The starting design was an 81-residue helical minibinder modelled against a bacterial methylmalonyl-CoA epimerase. Structures and binding changes alike reflect computational predictions of each variant's interface, not measurements.

Target sequence: MSNNGFPEALAALPAGTAGHVDHIGVAVPDLEQALVLYRDLLGLELERIEEVPQENVRVAFLKLDRQGGPGHLELLAPMSENGAIAAFIAKRGPGLHHVAVAARDVPLVLERCREAGLALIDQSPRLGAGGKQIAFVHPKGTGGVLLEICGPGPA

Starting design: MSLKEEVEELLEKVLEHIDEIGGVNAFILEDLAEDFLESGDEEMLKILLKVLRSIDEKDDEEFEKLFKEFIRLAIKKKEAQ

In silico complex, binder last:
């Protein structure tokens, strides 16, 4: 079993629970303009920018904890006018896109979400970047939050 | 069966593997599908049906083409309102 860089404290929690916020995704129309606020004014450290062509998204990863703790702010900008983030902005405006919480046992947390009657986008966990397990839960039933459950990959 | 009913039936069928297109894509597809099912926008439902068929058939190239067009038209409809 790989911990994929997740804090060791996560492993001490009850298996069906979440431990901390892994990242917050924010949909922005223009990545460089958003960085003026978050990096230049607020001083968050820009770790990297990545393009995700499959989803037509540019992502800036900003560290949330200057003391080295977990968590990122992920600024999600459209790569093109006809991608998913552009559509999100057109329908819902720019702003909060999703919240990702870290869990040591992603399959168990996802099953508990299903048993609680939540609408799942991912019916089972899948591998994300860096070998992490991830799954999305639809905002119906979460108070309007697109929720990501993420955690260490399987062994 | 009406166009709306065809879209509803196929959407339900593909939910099991809609995540294969990526969670961000899956979310917005479902979200916009709700809008156009409610409004009954026939132009959008026709292209949505094609998108859903491409997911059901696992035709990645066709999905990418159709999804971009679906998104483009959806944005255009929102801007006209």
């Amino acid at each position: 079993m790989s911990n994929n860089g997740f804090p060791e404290a996560l492993a001490a929690l009850p298996a069906g629970t979440a431990g901390h916020v892994d990242h917050i995704g924010v949909a922005v129309p223009d990545l460089e303009q958003a960085l003026v606020l978050y990096r230049d004014l607020l001083g968050l450290e820009l770790e990297r920018i990545e393009e995700v062509p499959q989803e037509n998204v540019r992502v800036a990863f900003l560290k949330l904890d200057r003391q080295g703790g977990p968590g990122h702010l992920e600024l999600l900008a459209p790569m093109s006018e006809n991608g998913a983030i552009a559509a999100f902005i057109a329908k819902r405006g720019p702003g909060l896109h999703h919240v990702a919480v870290a869990a040591r046992d992603v399959p168990l947390v996802l099953e508990r979400c299903r048993e609680a009657g939540l609408a799942l986008i991912d019916q089972s966990p899948r591998l994300g970047a860096g070998g992490k397990q991830i799954a999305f839960v639809h905002p119906k039933g979460t108070g309007g939050v697109l929720l990501e459950i993420c955690g260490p990959g399987p062994a | 069966m009406s166009l709306k009913e065809e879209v509803e039936e196929l959407l339900e069928k593909v939910l099991e593997h809609i995540d294969e297109i990526g969670g961000v894509n899956a979310f917005i597809l479902e979200d916009l599908a709700e809008d156009f099912l409610e409004s009954g926008d026939e132009e959008m439902l026709k292209i949505l049906l094609k998108v859903l068929r491409s997911i059901d058939e696992k035709d990645d190239e066709e999905f990418e083409k159709l999804f971009k067009e679906f998104i483009r038209l959806a944005i255009k409809k929102k801007e006209a309102q």

Binder helix 2 supplied most of the interface. Its F27 lay among the target's hydrophobic F88, I121, P139 and L146, with V24 and I28 packed nearby, while its acidic D31, E34 and D35 paired with a basic patch formed by target K91, R92 and K140. From helix 4, I71 and I75 rested along target residues N82 to A90.

The first variant, D19N/N25K, was likely on par with the start, which remained the working design. In binder helix 1, N19 replaced a like-charge approach to target D122 with a hydrogen bond, for no evident net benefit. Binder K25 lay against target E55, as the asparagine had.

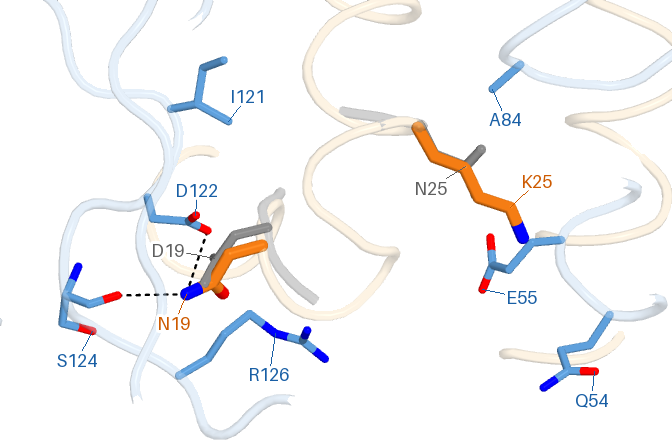
D19N/N25K near target E55, D122 and R126, with old side chains gray, new ones orange and target residues blue. Dashes in these pictures mark polar contacts in a single prediction; only those that persist from model to model count as bonds in the text.

L15Q/D35H gave a binder predicted to be looser. Binder L15 had only grazed target Q123, whereas D35 had formed a salt bridge with target K91. Losing that charge pair may have mattered, but the variant could not be placed reliably.

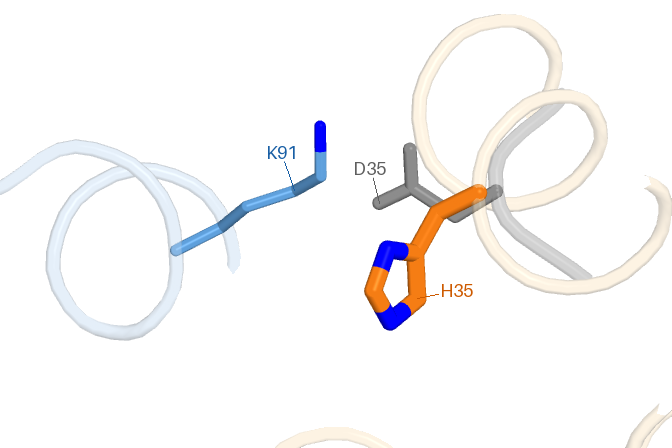
D35H beside target K91.

F27Y/I75T probably impaired binding. No dependable pose emerged, but both changes added hydroxyls where the binder had met nonpolar surface: around target F88 for position 27, and on target A86, A87 and A90 for position 75.

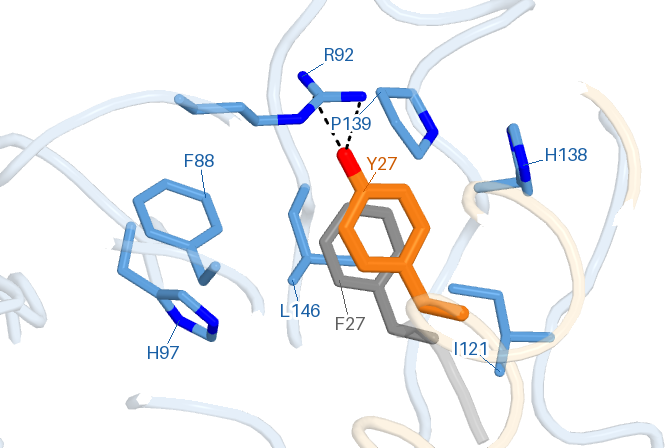
F27Y among target F88, I121, P139 and L146.

L15M/E30T pushed predicted binding sharply upward and became the working design. Binder M15 packed against target I121, while T30, like the glutamate before it, only brushed target I121 and H138. Binder N25 and D31 gained hydrogen bonds to target E55 and H138, respectively. Added packing and the removal of a charge beside a hydrophobic patch could each have contributed.

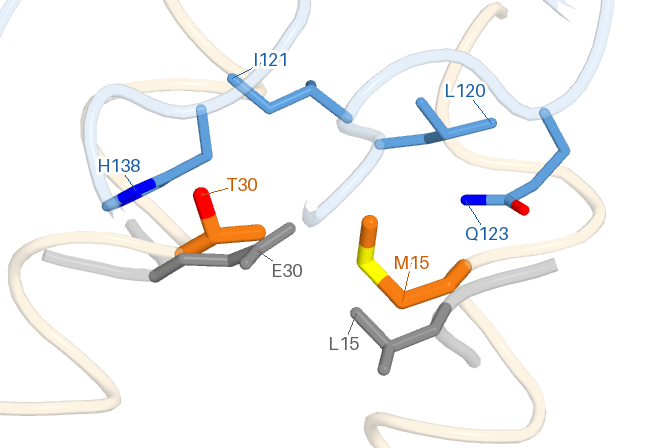
L15M/E30T near target I121, Q123 and H138.

With F27Q/L32E, the binder was likely far poorer than the working design. Glutamine removed the ring that had filled the target's hydrophobic patch, and glutamate replaced a leucine at the edge of target A87 and K91. Without a reliable pose, lost nonpolar packing is only a plausible explanation.

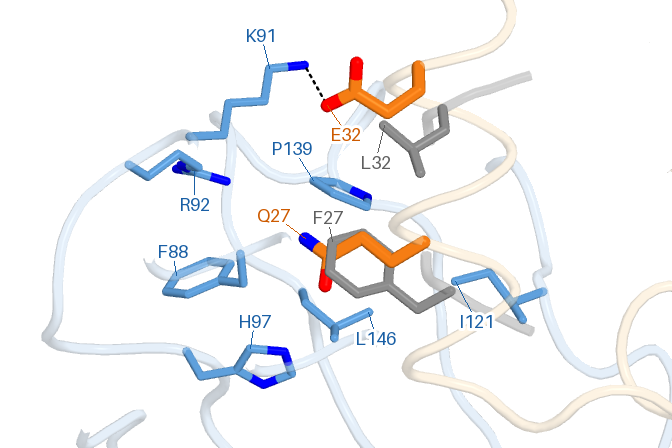
F27Q/L32E near target F88, K91 and L146.

For I18Q/N25Y, the prediction was much looser binding. Binder Q18 made new hydrogen bonds to target D122, S124 and R126, and Y25 spread over target N56, G83 and A84 but gave up a bond to the Q54 backbone. Binder M15 and I71 both lost packing, so the new contacts may have come at the expense of better ones.

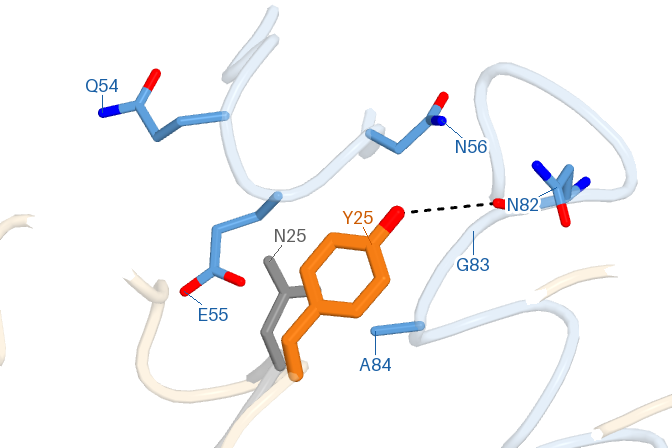
N25Y near target Q54, E55, N56 and A84.

F27L/D35H probably weakened binding severely. The changes shrank the side chain facing target F88 and removed a salt bridge to target K91. Either could have been responsible, and the new contacts could not be modelled with confidence.

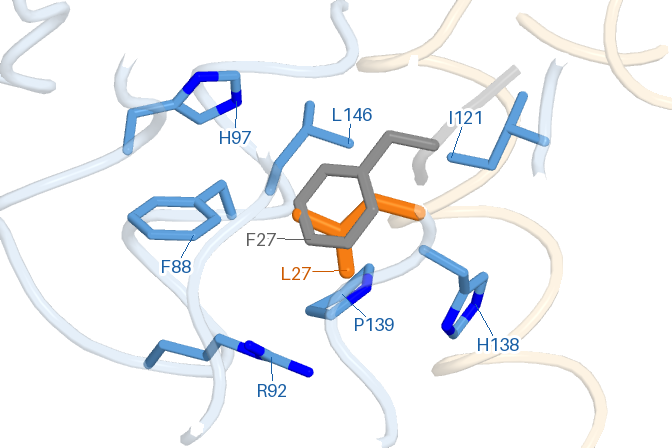
F27L among target F88, P139 and L146.

F27K/K68H drove expected binding steeply downward. Binder K68 had leaned on target N82, and K27 introduced a charge where phenylalanine had met nonpolar side chains. Burying that charge would presumably be costly, although the binder's placement was again uncertain.

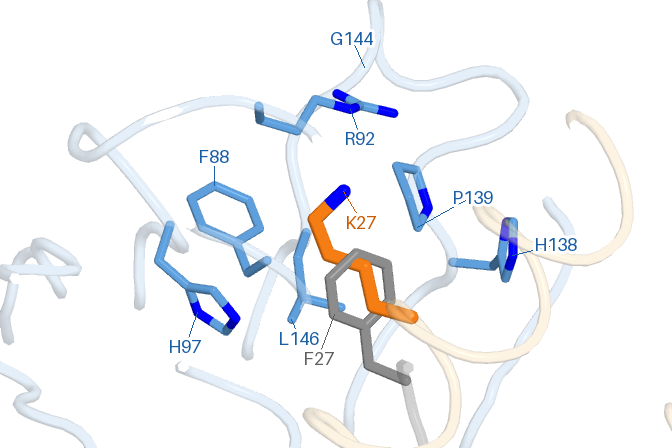
F27K near target F88, R92, P139 and L146.

D19G/I71M likely made a better binder and was carried forward. Binder D19 had rested against target R126; G19 instead hydrogen-bonded through its backbone to target R126 and the I121 backbone, perhaps because glycine allowed a closer approach. Binder M71 kept target N82 but lost G83 and A87. Elsewhere, binder T30 gained a hydrogen bond to target H138, while M15 and F27 ceased packing on target I121.

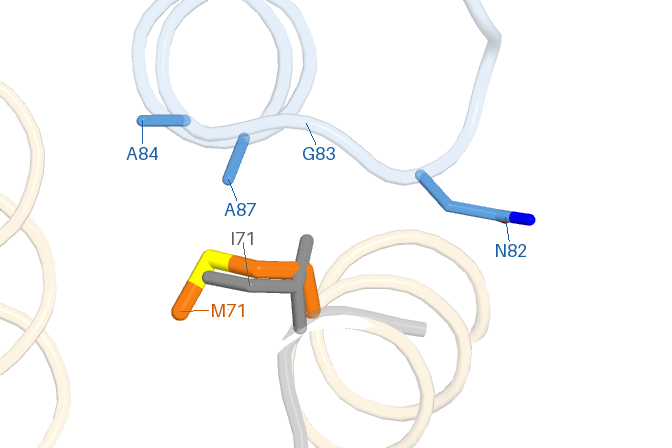
I71M beside target N82, G83 and A87.

E20V/F27L yielded a binder expected to be looser. Neither residue at binder position 20 touched the target steadily. L27 retained target F88, P139 and L146 and added H97, but binder D31 lost its backbone hydrogen bond to target K91. Leucine may have filled the patch less fully than an aromatic ring.

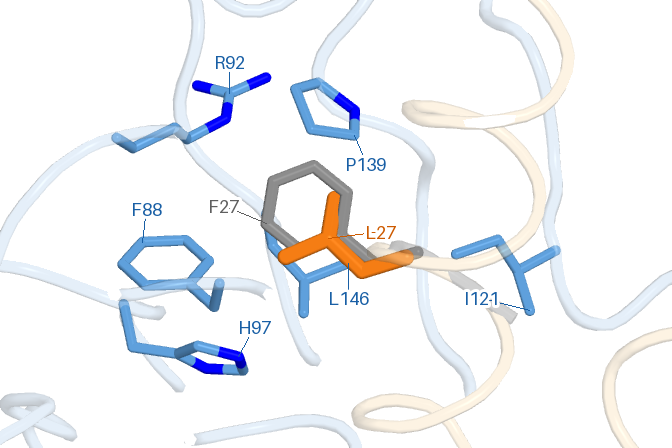
F27L among target F88, H97, P139 and L146.

V24L/E34D probably made no difference to binding and was not kept. Binder L24 stayed on target E55 and I85 while exchanging H97 for V57, and binder D34 preserved the salt bridge to target K140. Both changes conserved side-chain chemistry, which may explain the tolerance.

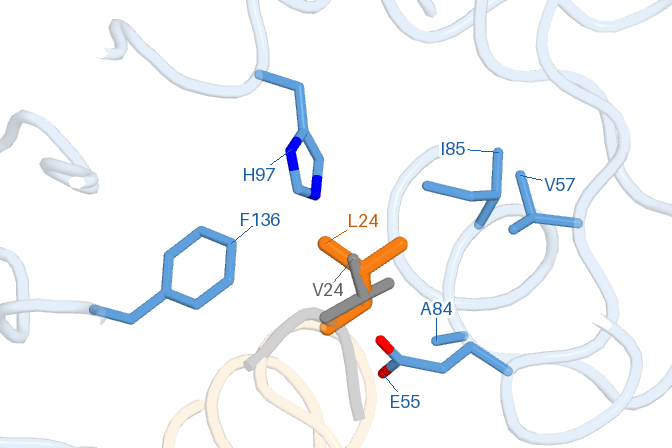
V24L near target E55, V57, I85 and H97.

G23V/I75L sent predicted binding far downward. Binder V23 packed against target I121, F136 and L146, which glycine had scarcely reached, but binder V24 lost target H97. L75 kept only glancing contacts where isoleucine had sat on the target's alanines, suggesting that shape mattered as well as hydrophobicity.

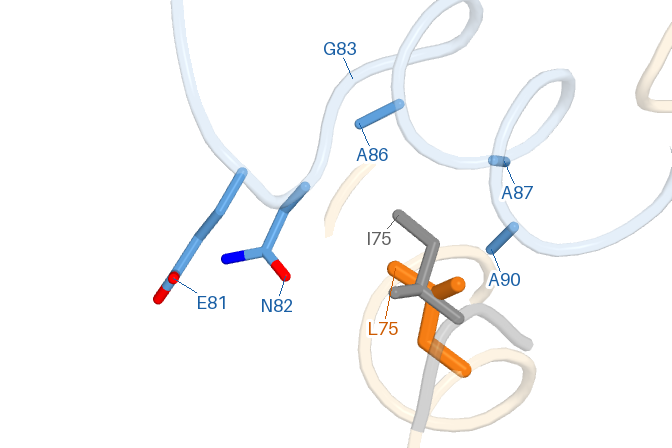
I75L beside target A86, A87 and A90.

E34K/M71F likely produced a poorer binder. Binder F71 covered more of the target, adding G83, A84 and A87, but K34 lost the salt bridge to target K140 and found no stable partner. The charge reversal may have outweighed the extra packing.

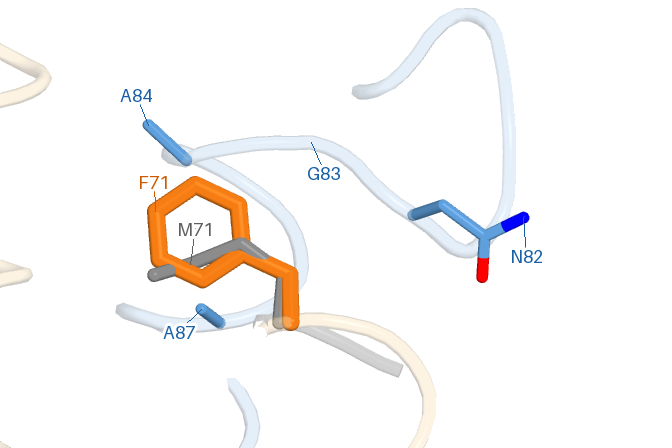
M71F against target N82, G83, A84 and A87.

The computed outcome for G23Y/V24K was looser binding. Binder Y23 reached target H97, H98, F136 and L146, while K24 left target H97 and formed a salt bridge with E55. These mostly added contacts do not explain the decline.

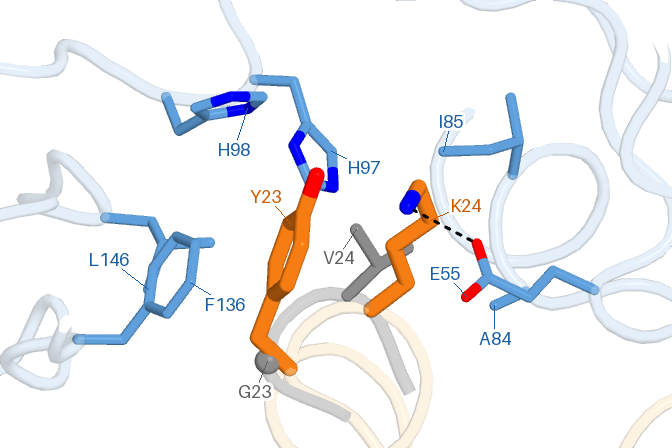
G23Y/V24K near target E55, H97, F136 and L146.

E34Q/I75M probably impaired binding greatly. Neutral Q34 in the binder no longer paired with target K140, and M75 traded target A90 for E81. The lost charge pair and a more flexible side chain on the target helix may both have been costly.

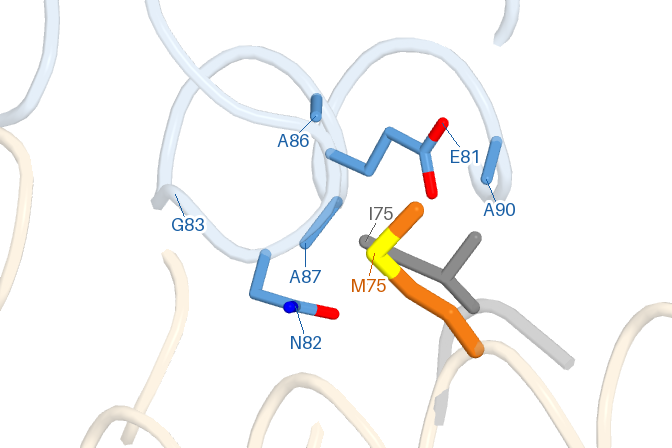
I75M near target E81, A86, A87 and A90.

V24N/I75F moved modelled binding sharply downward. Binder N24 hydrogen-bonded to target E55 but lost nonpolar contact with I85. Of the target's alanines, F75 retained only A90, and binder K78 came away from target K91, as though the ring were too bulky for that surface.

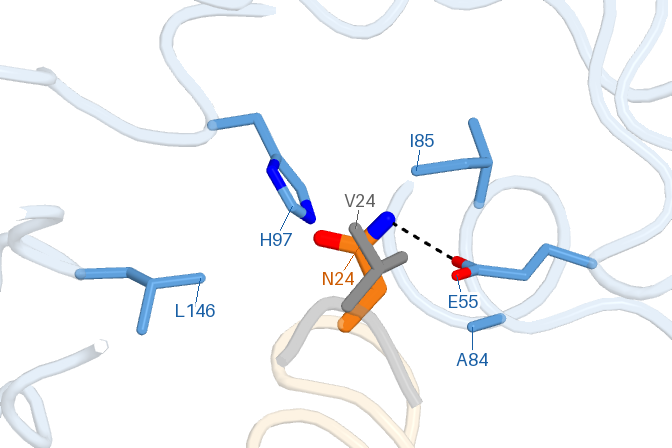
V24N near target E55, I85 and H97.

N25R/E79R was likely a better binder and became the working design. Binder R25 hydrogen-bonded to the backbone of target Q54, which N25 had by then only skimmed. Binder R79 formed a salt bridge with target E81, where glutamate had held no steady contact. Long, positive side chains plausibly suited these acidic margins of the site.

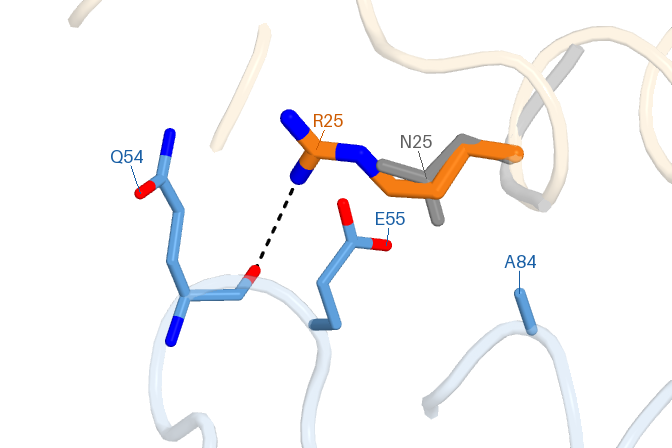
N25R beside target Q54, E55 and A84.

E20D/E34Y left the binder with a looser predicted hold. The shorter D20 largely withdrew from target R126, against which binder E20 had come to pack, and Y34 exchanged the salt bridge to target K140 for faint contact with H138 and K140. Either loss could account for the result.

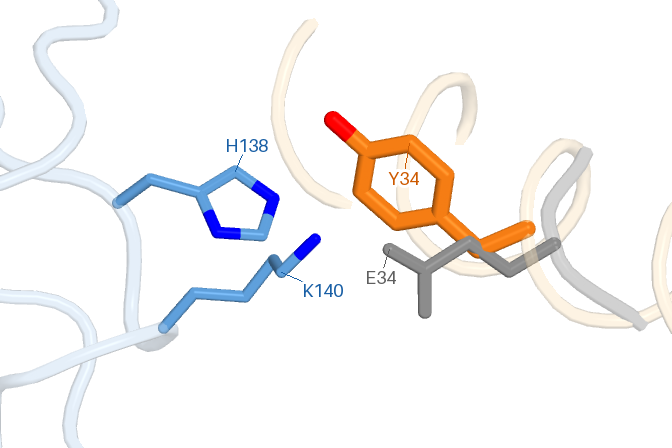
E34Y beside target H138 and K140.

The best design overall carried L15M/D19G/N25R/E30T/I71M/E79R. Its interface was modelled with confidence, and it was predicted to bind far better than the start.

Final design: MSLKEEVEELLEKVMEHIGEIGGVRAFILTDLAEDFLESGDEEMLKILLKVLRSIDEKDDEEFEKLFKEFMRLAIKKKRAQ

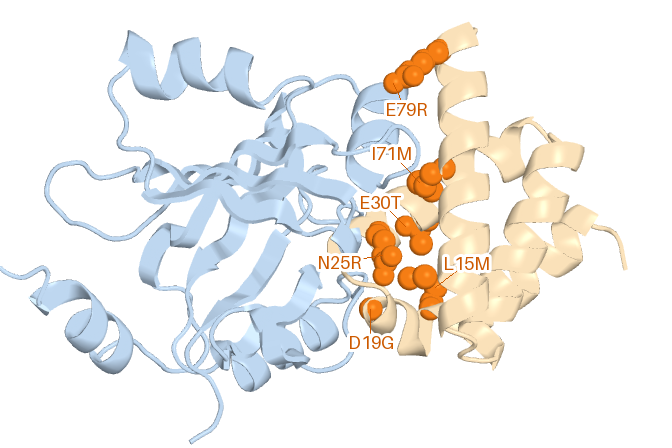
The final complex, with the target pale blue, the binder pale orange and side chains that differ from the start as orange spheres.

Because every variant combined changes, preferences at single positions remain inferences. The predictions favored a nonpolar center of particular shape: binder F27 against target F88, P139 and L146, binder I28 beside it, and binder I75 on target A86, A87 and A90. Nearby they favored glycine at binder position 23 and an aliphatic residue, valine or leucine, at 24.

Around this center they favored complementary charge, with binder D31 and D35 facing the target's K91/R92 patch and an acid of either length at binder position 34 for target K140. The predicted gains came from binder M15 with T30, the latter eventually bonding to target H138; from G19, backbone to backbone with target I121, together with M71; and from R25 with R79, reaching target Q54 and E81. The predictions disfavored every variant that replaced binder F27 or I75, removed the acid at 34 or 35, enlarged G23 or made position 24 polar, even when new contacts appeared.